Changing a minibinder against a bacterial DUF1330 protein

The starting design was an 80-residue minibinder, three helices and a short tail, set against a bacterial DUF1330 domain-containing protein. All structures and effects described here came from prediction, not measurement, and real binding may differ.

Target: MATPSTENGLTLTVMLWAVPGLEQELSAYEDAVLALLPRYGGRVAERVRRREPDEEHPLEVQVIDLPDTDALEGFLVDPERTSMSSVRDRCVARTQMFEVVRPVPGGPGPSR

Starting binder: SYLERLRVLYEDLRRQRERQREARERGEILPEYYEEVEEFDRHFEEFERLYERAKGADEEEQKRISREAIRLVIRMGMQI

The binder's first helix lay along a helical stretch of the target. Binder R5, V8 and L9 gathered around target V77, with R5 reaching to D70, while binder D12 paired with target R81 and R88, and binder R19 with target D89. From the second helix, Y33 and E36 met target R94. From the third, S66 hydrogen-bonded to target E73, and I70 and I74 rested on a patch around target L72. The tail ended in Q79 and I80, the latter against target strand residues V14 and M97. Each round was made from, and compared with, the best design so far, which we will call the parent.

Round 1. The Q79D variant's affinity probably rose above the parent's. In the binder's tail, Q79 had made a backbone hydrogen bond to target R81 and leaned on R88, V92 and T95. Aspartate kept these partners and now hydrogen-bonded to T95, while binder Y33 gained a hydrogen bond to target R94. A short, acidic side chain may suit this spot beside the target's arginines, enough to outweigh the nearby negative charge of target D89. Q79D was carried forward.

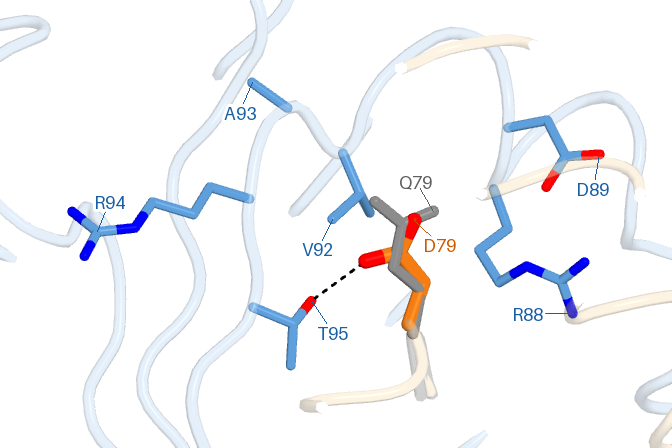
Q79D near target R88, D89, V92 and T95, with the old side chain gray, the new one orange and the target's residues blue. Only one of the repeated predictions is pictured each time, with dashes for its possible hydrogen bonds; the text goes by what most predictions agree on, which may be fewer bonds.

Round 2. Within the binder's second helix, the E36D change decreased predicted affinity for the target. The shorter aspartate still formed the salt bridge to target R94. Binder Y33, however, traded its hydrogen bond to R94 for one to the backbone of target E56. That shift accompanied the decline but did not clearly explain it, and the parent kept E36.

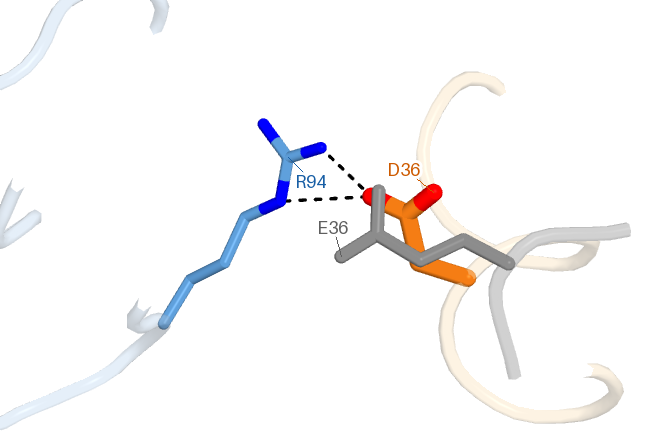
E36D beside target R94.

Round 3. In silico, H43D and I80F together raised affinity for the target. Position 43, in the second helix, had no stable contact as either residue. At the tip of the tail, I80 had touched target V14, L76 and M97. Phenylalanine kept those, along with the backbone hydrogen bonds to target Y29 and R81, and reached further to L34, I64 and F75. A larger ring filling a hydrophobic pocket is the natural reading, though the changes were not tested apart. Both entered the parent.

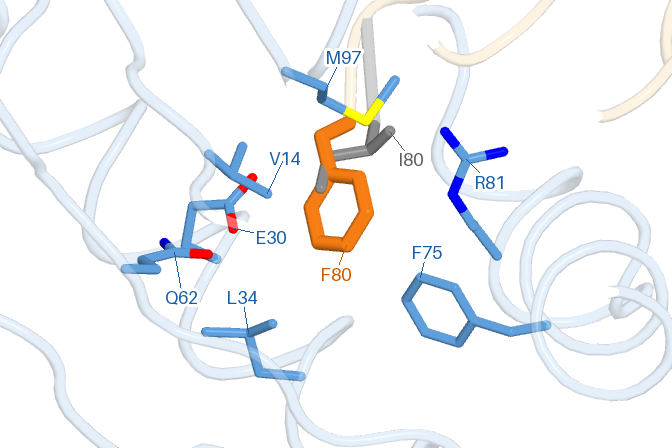
I80F among target V14, L34, F75, R81 and M97.

Round 4. The pair R5L and R19H, both in the first helix, was likely a setback. Leucine at 5 still lay against target E73 and V77, but could not make arginine's salt bridges to D70 and E73. Histidine at 19 likewise touched target D89 without pairing with its charge. Other contacts loosened, including the hydrogen bond from binder S66 to target E73. Removing positive charge opposite acidic residues plausibly caused the drop, although neither change could be blamed alone. The parent stood.

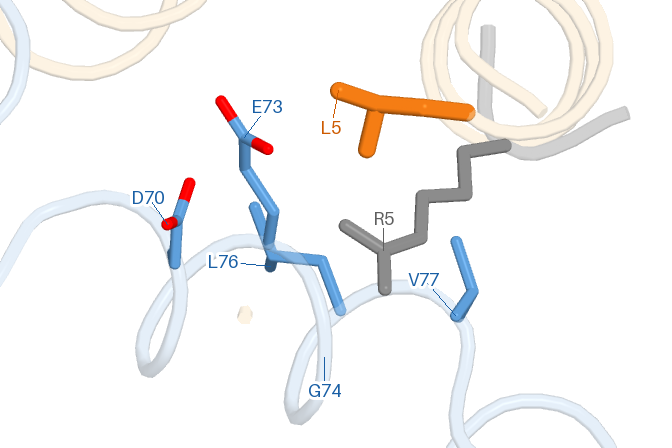
R5L near target D70, E73 and V77.

Round 5. Once Y33H was in the sequence, predicted affinity was essentially unchanged. Tyrosine, in the second helix, had both rested against target R94 and hydrogen-bonded to it. Histidine kept only the packing. This suggested that a ring lying along the arginine was sufficient and that the hydrogen bond added little. With no gain to keep, Y33 stayed.

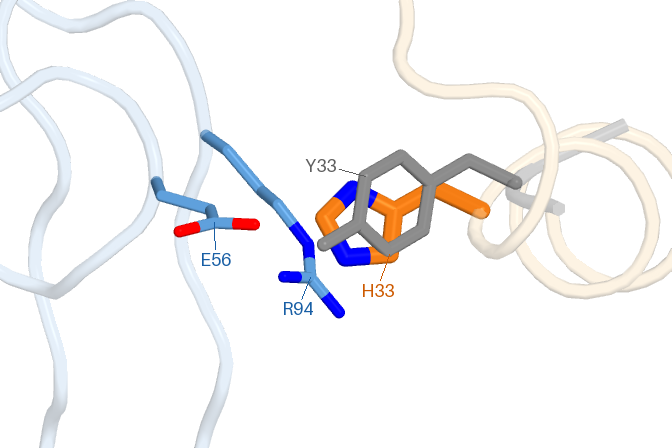
Y33H with target E56 and R94.

Round 6. Against the target, the variant with R5W and R71K performed far worse than the parent in the model. Tryptophan at 5 covered target E73 and V77 and hydrogen-bonded to the E73 backbone, but the salt bridges to D70 and E73 were gone. In the third helix, R71 had paired with target E99, whereas lysine found no lasting partner. Either loss could have contributed, though this was another decline in which position 5 gave up its charge. Both changes were dropped.

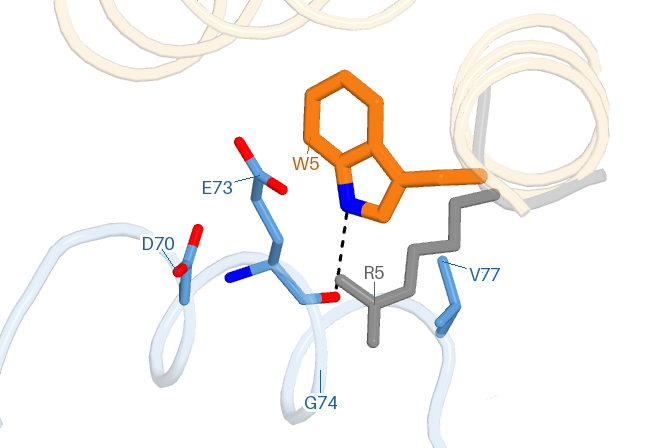
R5W near target D70, E73 and V77.

Round 7. The L6F variant's affinity probably stayed level with the parent's. L6, in the first helix, only grazed target E73, and phenylalanine made no consistent contact at all. Extra hydrophobic surface presumably had nothing to bury itself against here, next to the interface but not really in it. The parent kept its leucine.

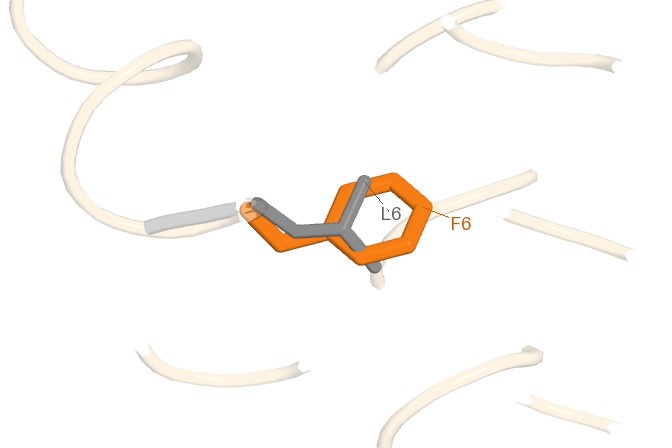
L6F, with no target residue close enough to be drawn.

Round 8. Within the first helix, the R5E and L9T changes decreased computed affinity. Glutamate at 5 replaced the salt bridges to target D70 and E73 with a like charge next to E73. Threonine at 9 hydrogen-bonded to E73, but gave up leucine's packing against E73, L76 and V77. Binder R67 picked up a salt bridge to target D70, while S66 let go of E73. Repulsion and lost hydrophobic contact were both reasonable suspects, and neither change was retained.

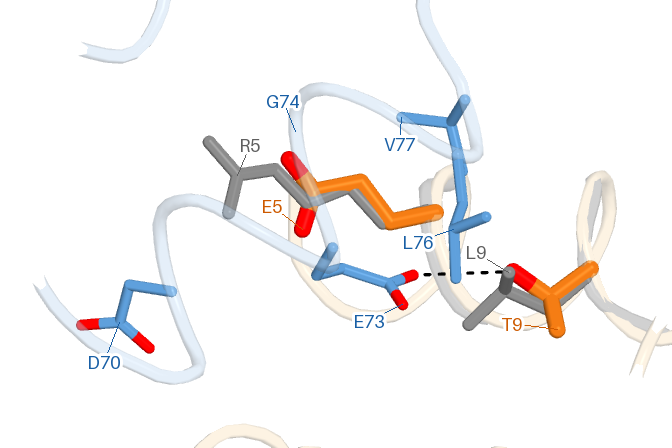
R5E and L9T opposite target D70, E73, L76 and V77.

Round 9. In silico, I70E lowered affinity for the target. Isoleucine, in the third helix, had sat against target T69, L72 and E73. Glutamate gained a hydrogen bond to T69, but lost touch with L72 and brought its charge close to target D70 and E73. The site appeared to prefer a nonpolar side chain that could reach the leucine without repelling the surrounding acids. I70 remained.

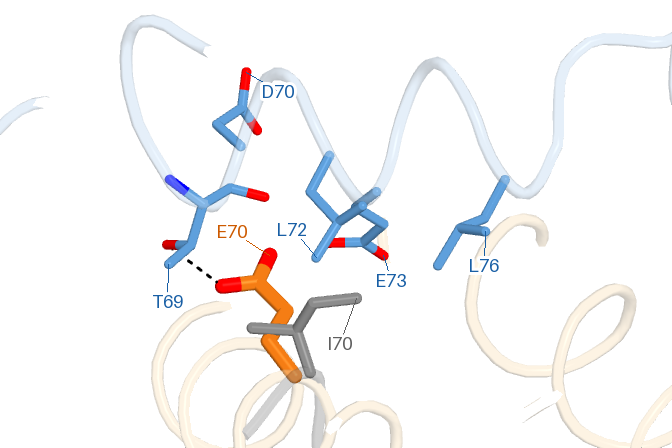
I70E among target T69, D70, L72 and E73.

Round 10. Combining G77A and F80L in the tail was likely a step backward. G77 had merely brushed target T95 and M97, and alanine pressed against these and Q96. Leucine at 80 held on to target V14 and F75 and kept the backbone hydrogen bonds, but no longer reached L34, I64, L76 or M97. An underfilled pocket would fit the result, but so would a methyl group crowding the place where glycine had been. The parent was unchanged.

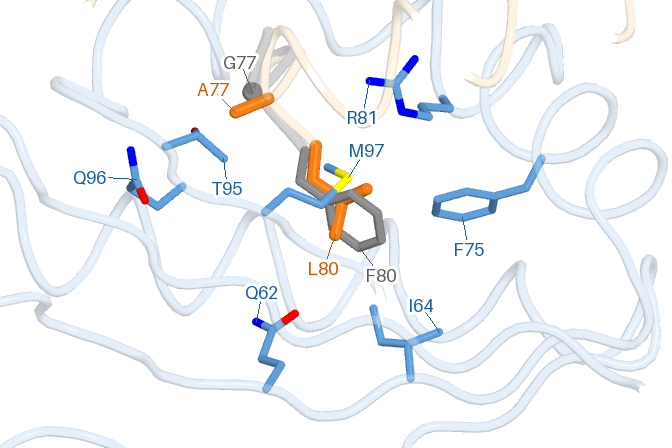
G77A and F80L near target I64, F75, T95, Q96 and M97.

Round 11. With D12E and S66A in the sequence, predicted affinity was about the same. In the first helix, the longer glutamate preserved aspartate's salt bridges to target R81 and R88 and added contacts with T82 and S85. In the third, alanine gave up serine's hydrogen bond to target E73. Binder R19 also lost its salt bridge to target D89, D79 its contact with V92, and F80 its backbone bond to Y29. Gains and losses may have cancelled, or each may have been minor. Neither change was adopted.

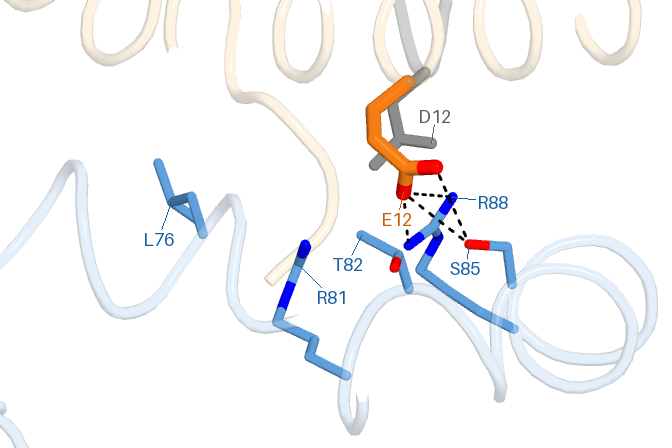
D12E near target R81, T82, S85 and R88.

Round 12. Against the target, the variant with R15K and R71V was predicted to perform on par with the parent. Lysine at 15, in the first helix, behaved much like arginine, pairing with target D89 while sitting near the like charge of R88, and it added a hydrogen bond to S85. Valine at 71 lost the salt bridge to target E99. Unless the lysine compensated, that bridge was dispensable, which would point to R5W as the larger problem in round 6. The parent was kept.

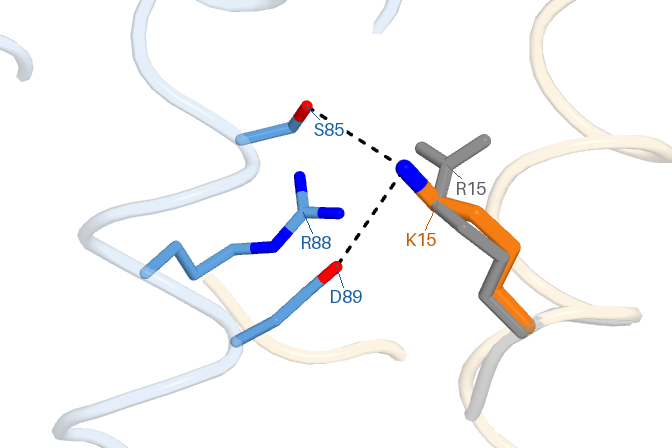
R15K beside target S85, R88 and D89.

Round 13. The E36D variant, now built on the parent carrying D43 and F80, probably matched that parent's affinity. Aspartate again maintained the salt bridge to target R94, and this time binder Y33 kept its hydrogen bond. The cost seen in round 2 therefore seemed to depend on context. The shorter acid had helped in neither setting, and E36 stayed.

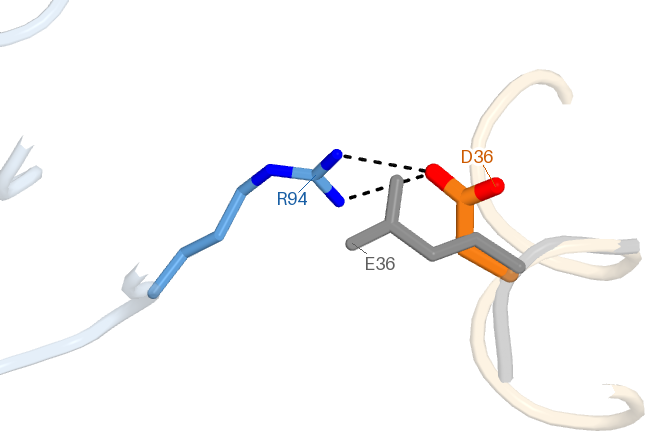
E36D opposite target R94.

Round 14. Within the binder's tail, the M78P change did not appreciably alter modelled affinity. Methionine had only skimmed target L76, R81, T95 and M97, and proline settled against M97. The long side chain apparently contributed little, and the tail seemed able to accept proline's restricted backbone. The change was not carried forward.

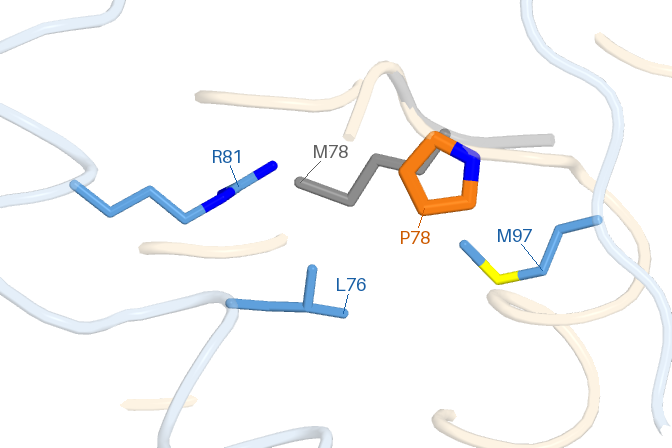
M78P near target L76, R81 and M97.

Round 15. In silico, D12E with I70M left affinity about where it was. Glutamate at 12 again reached target T82 and S85 and paired with R88, though no longer with R81. Binder R19, D79 and F80 lost the same contacts as in round 11. Methionine at 70 lost target T69 but still covered L72 and E73, in keeping with the idea that this position needed nonpolar character more than one exact shape. The parent stood.

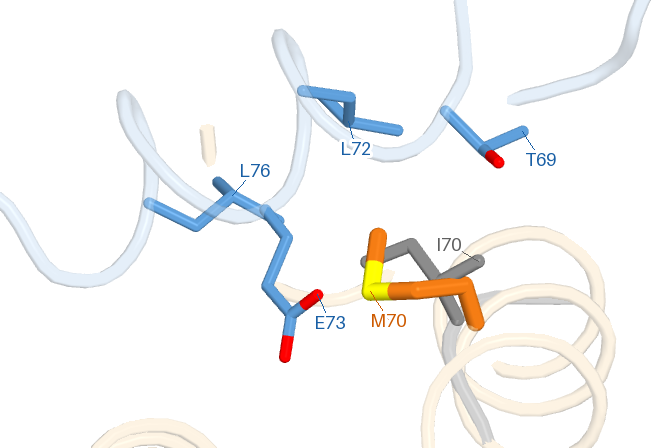
I70M against target T69, L72 and E73.

Round 16. G77L was likely a major setback. Where the tail's glycine had lain lightly over target T95 and M97, leucine touched only Q96, and binder I74 lost its contact with M97. There was probably too little room for a bulky side chain against this strand, or the tail needed a backbone shape that glycine adopts most easily. Either reading would also fit the decline that accompanied alanine in round 10. G77 was retained.

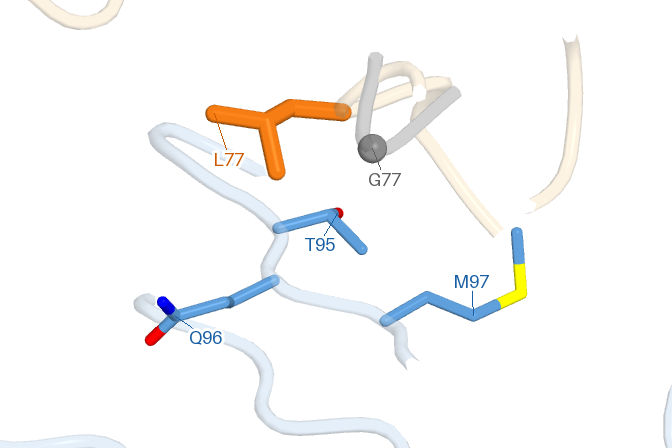
G77L beside target T95, Q96 and M97.

Round 17. Once M78Y was in the sequence, predicted affinity was far lower. Tyrosine leaned on target L76 in place of methionine's scattered light contacts. Binder D12 lost its salt bridge to target R81, D79 its contact with V92, and F80 its backbone bond to Y29. Similar losses had been tolerated in round 15, so the contacts did not explain the size of the drop. Since proline was accepted here, the bulky ring may have made the tail harder to seat. The change was discarded.

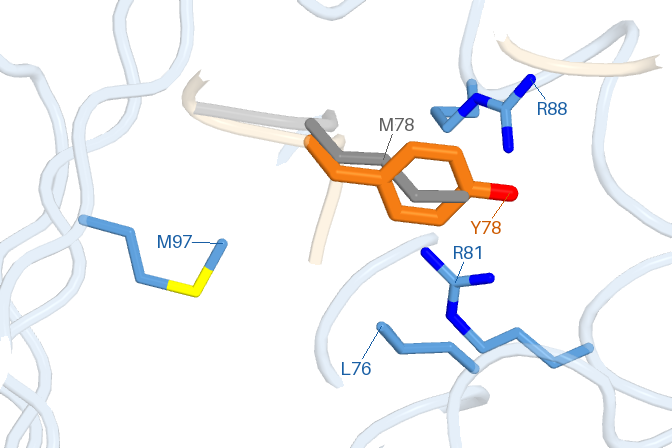
M78Y near target L76, R81, R88 and M97.

The best design overall was the one from round 3, carrying Q79D, H43D and I80F. It was predicted to bind far better than the start, with a confidently modelled interface.

Final binder: SYLERLRVLYEDLRRQRERQREARERGEILPEYYEEVEEFDRDFEEFERLYERAKGADEEEQKRISREAIRLVIRMGMDF

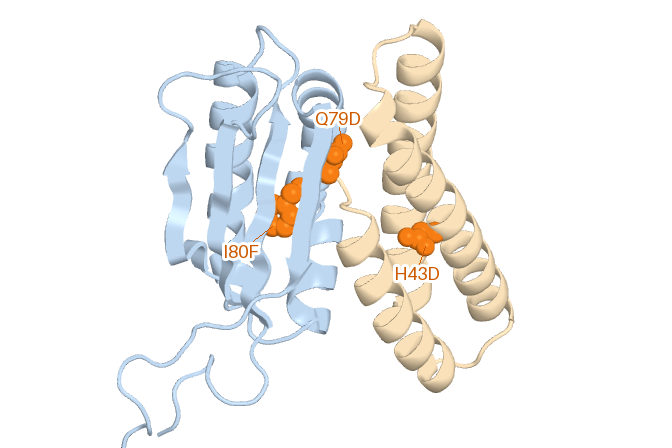
The whole final complex, with the target pale blue, the binder pale orange and the side chains that differ from the start as orange spheres.

So what did this target want? The predictions favored a closely fitted tail: glycine at 77, no bulky ring at 78, aspartate at 79 beside target R88 and T95, and phenylalanine at 80 in the pocket lined by target V14, L34, I64, F75, L76 and M97. Along the helices, they favored arginine at 5 facing target D70 and E73, and nonpolar side chains at 9, 70 and 74 against the surface around target L72, L76 and V77. The evidence for 5, 9 and 80 came from paired changes, and for 74 from contacts alone.

The charged rim was more forgiving. The predictions favored keeping an acid at 12 for target R81 and R88, a positive residue at 15 and perhaps 19 for target D89, and a ring at 33 with an acid at 36, preferably glutamate, for target R94. Positions 6, 66 and 71 seemed to matter little. What they argued against was removing the positive charge at 5, putting an acid at 70, and crowding the tail at 77 or 78.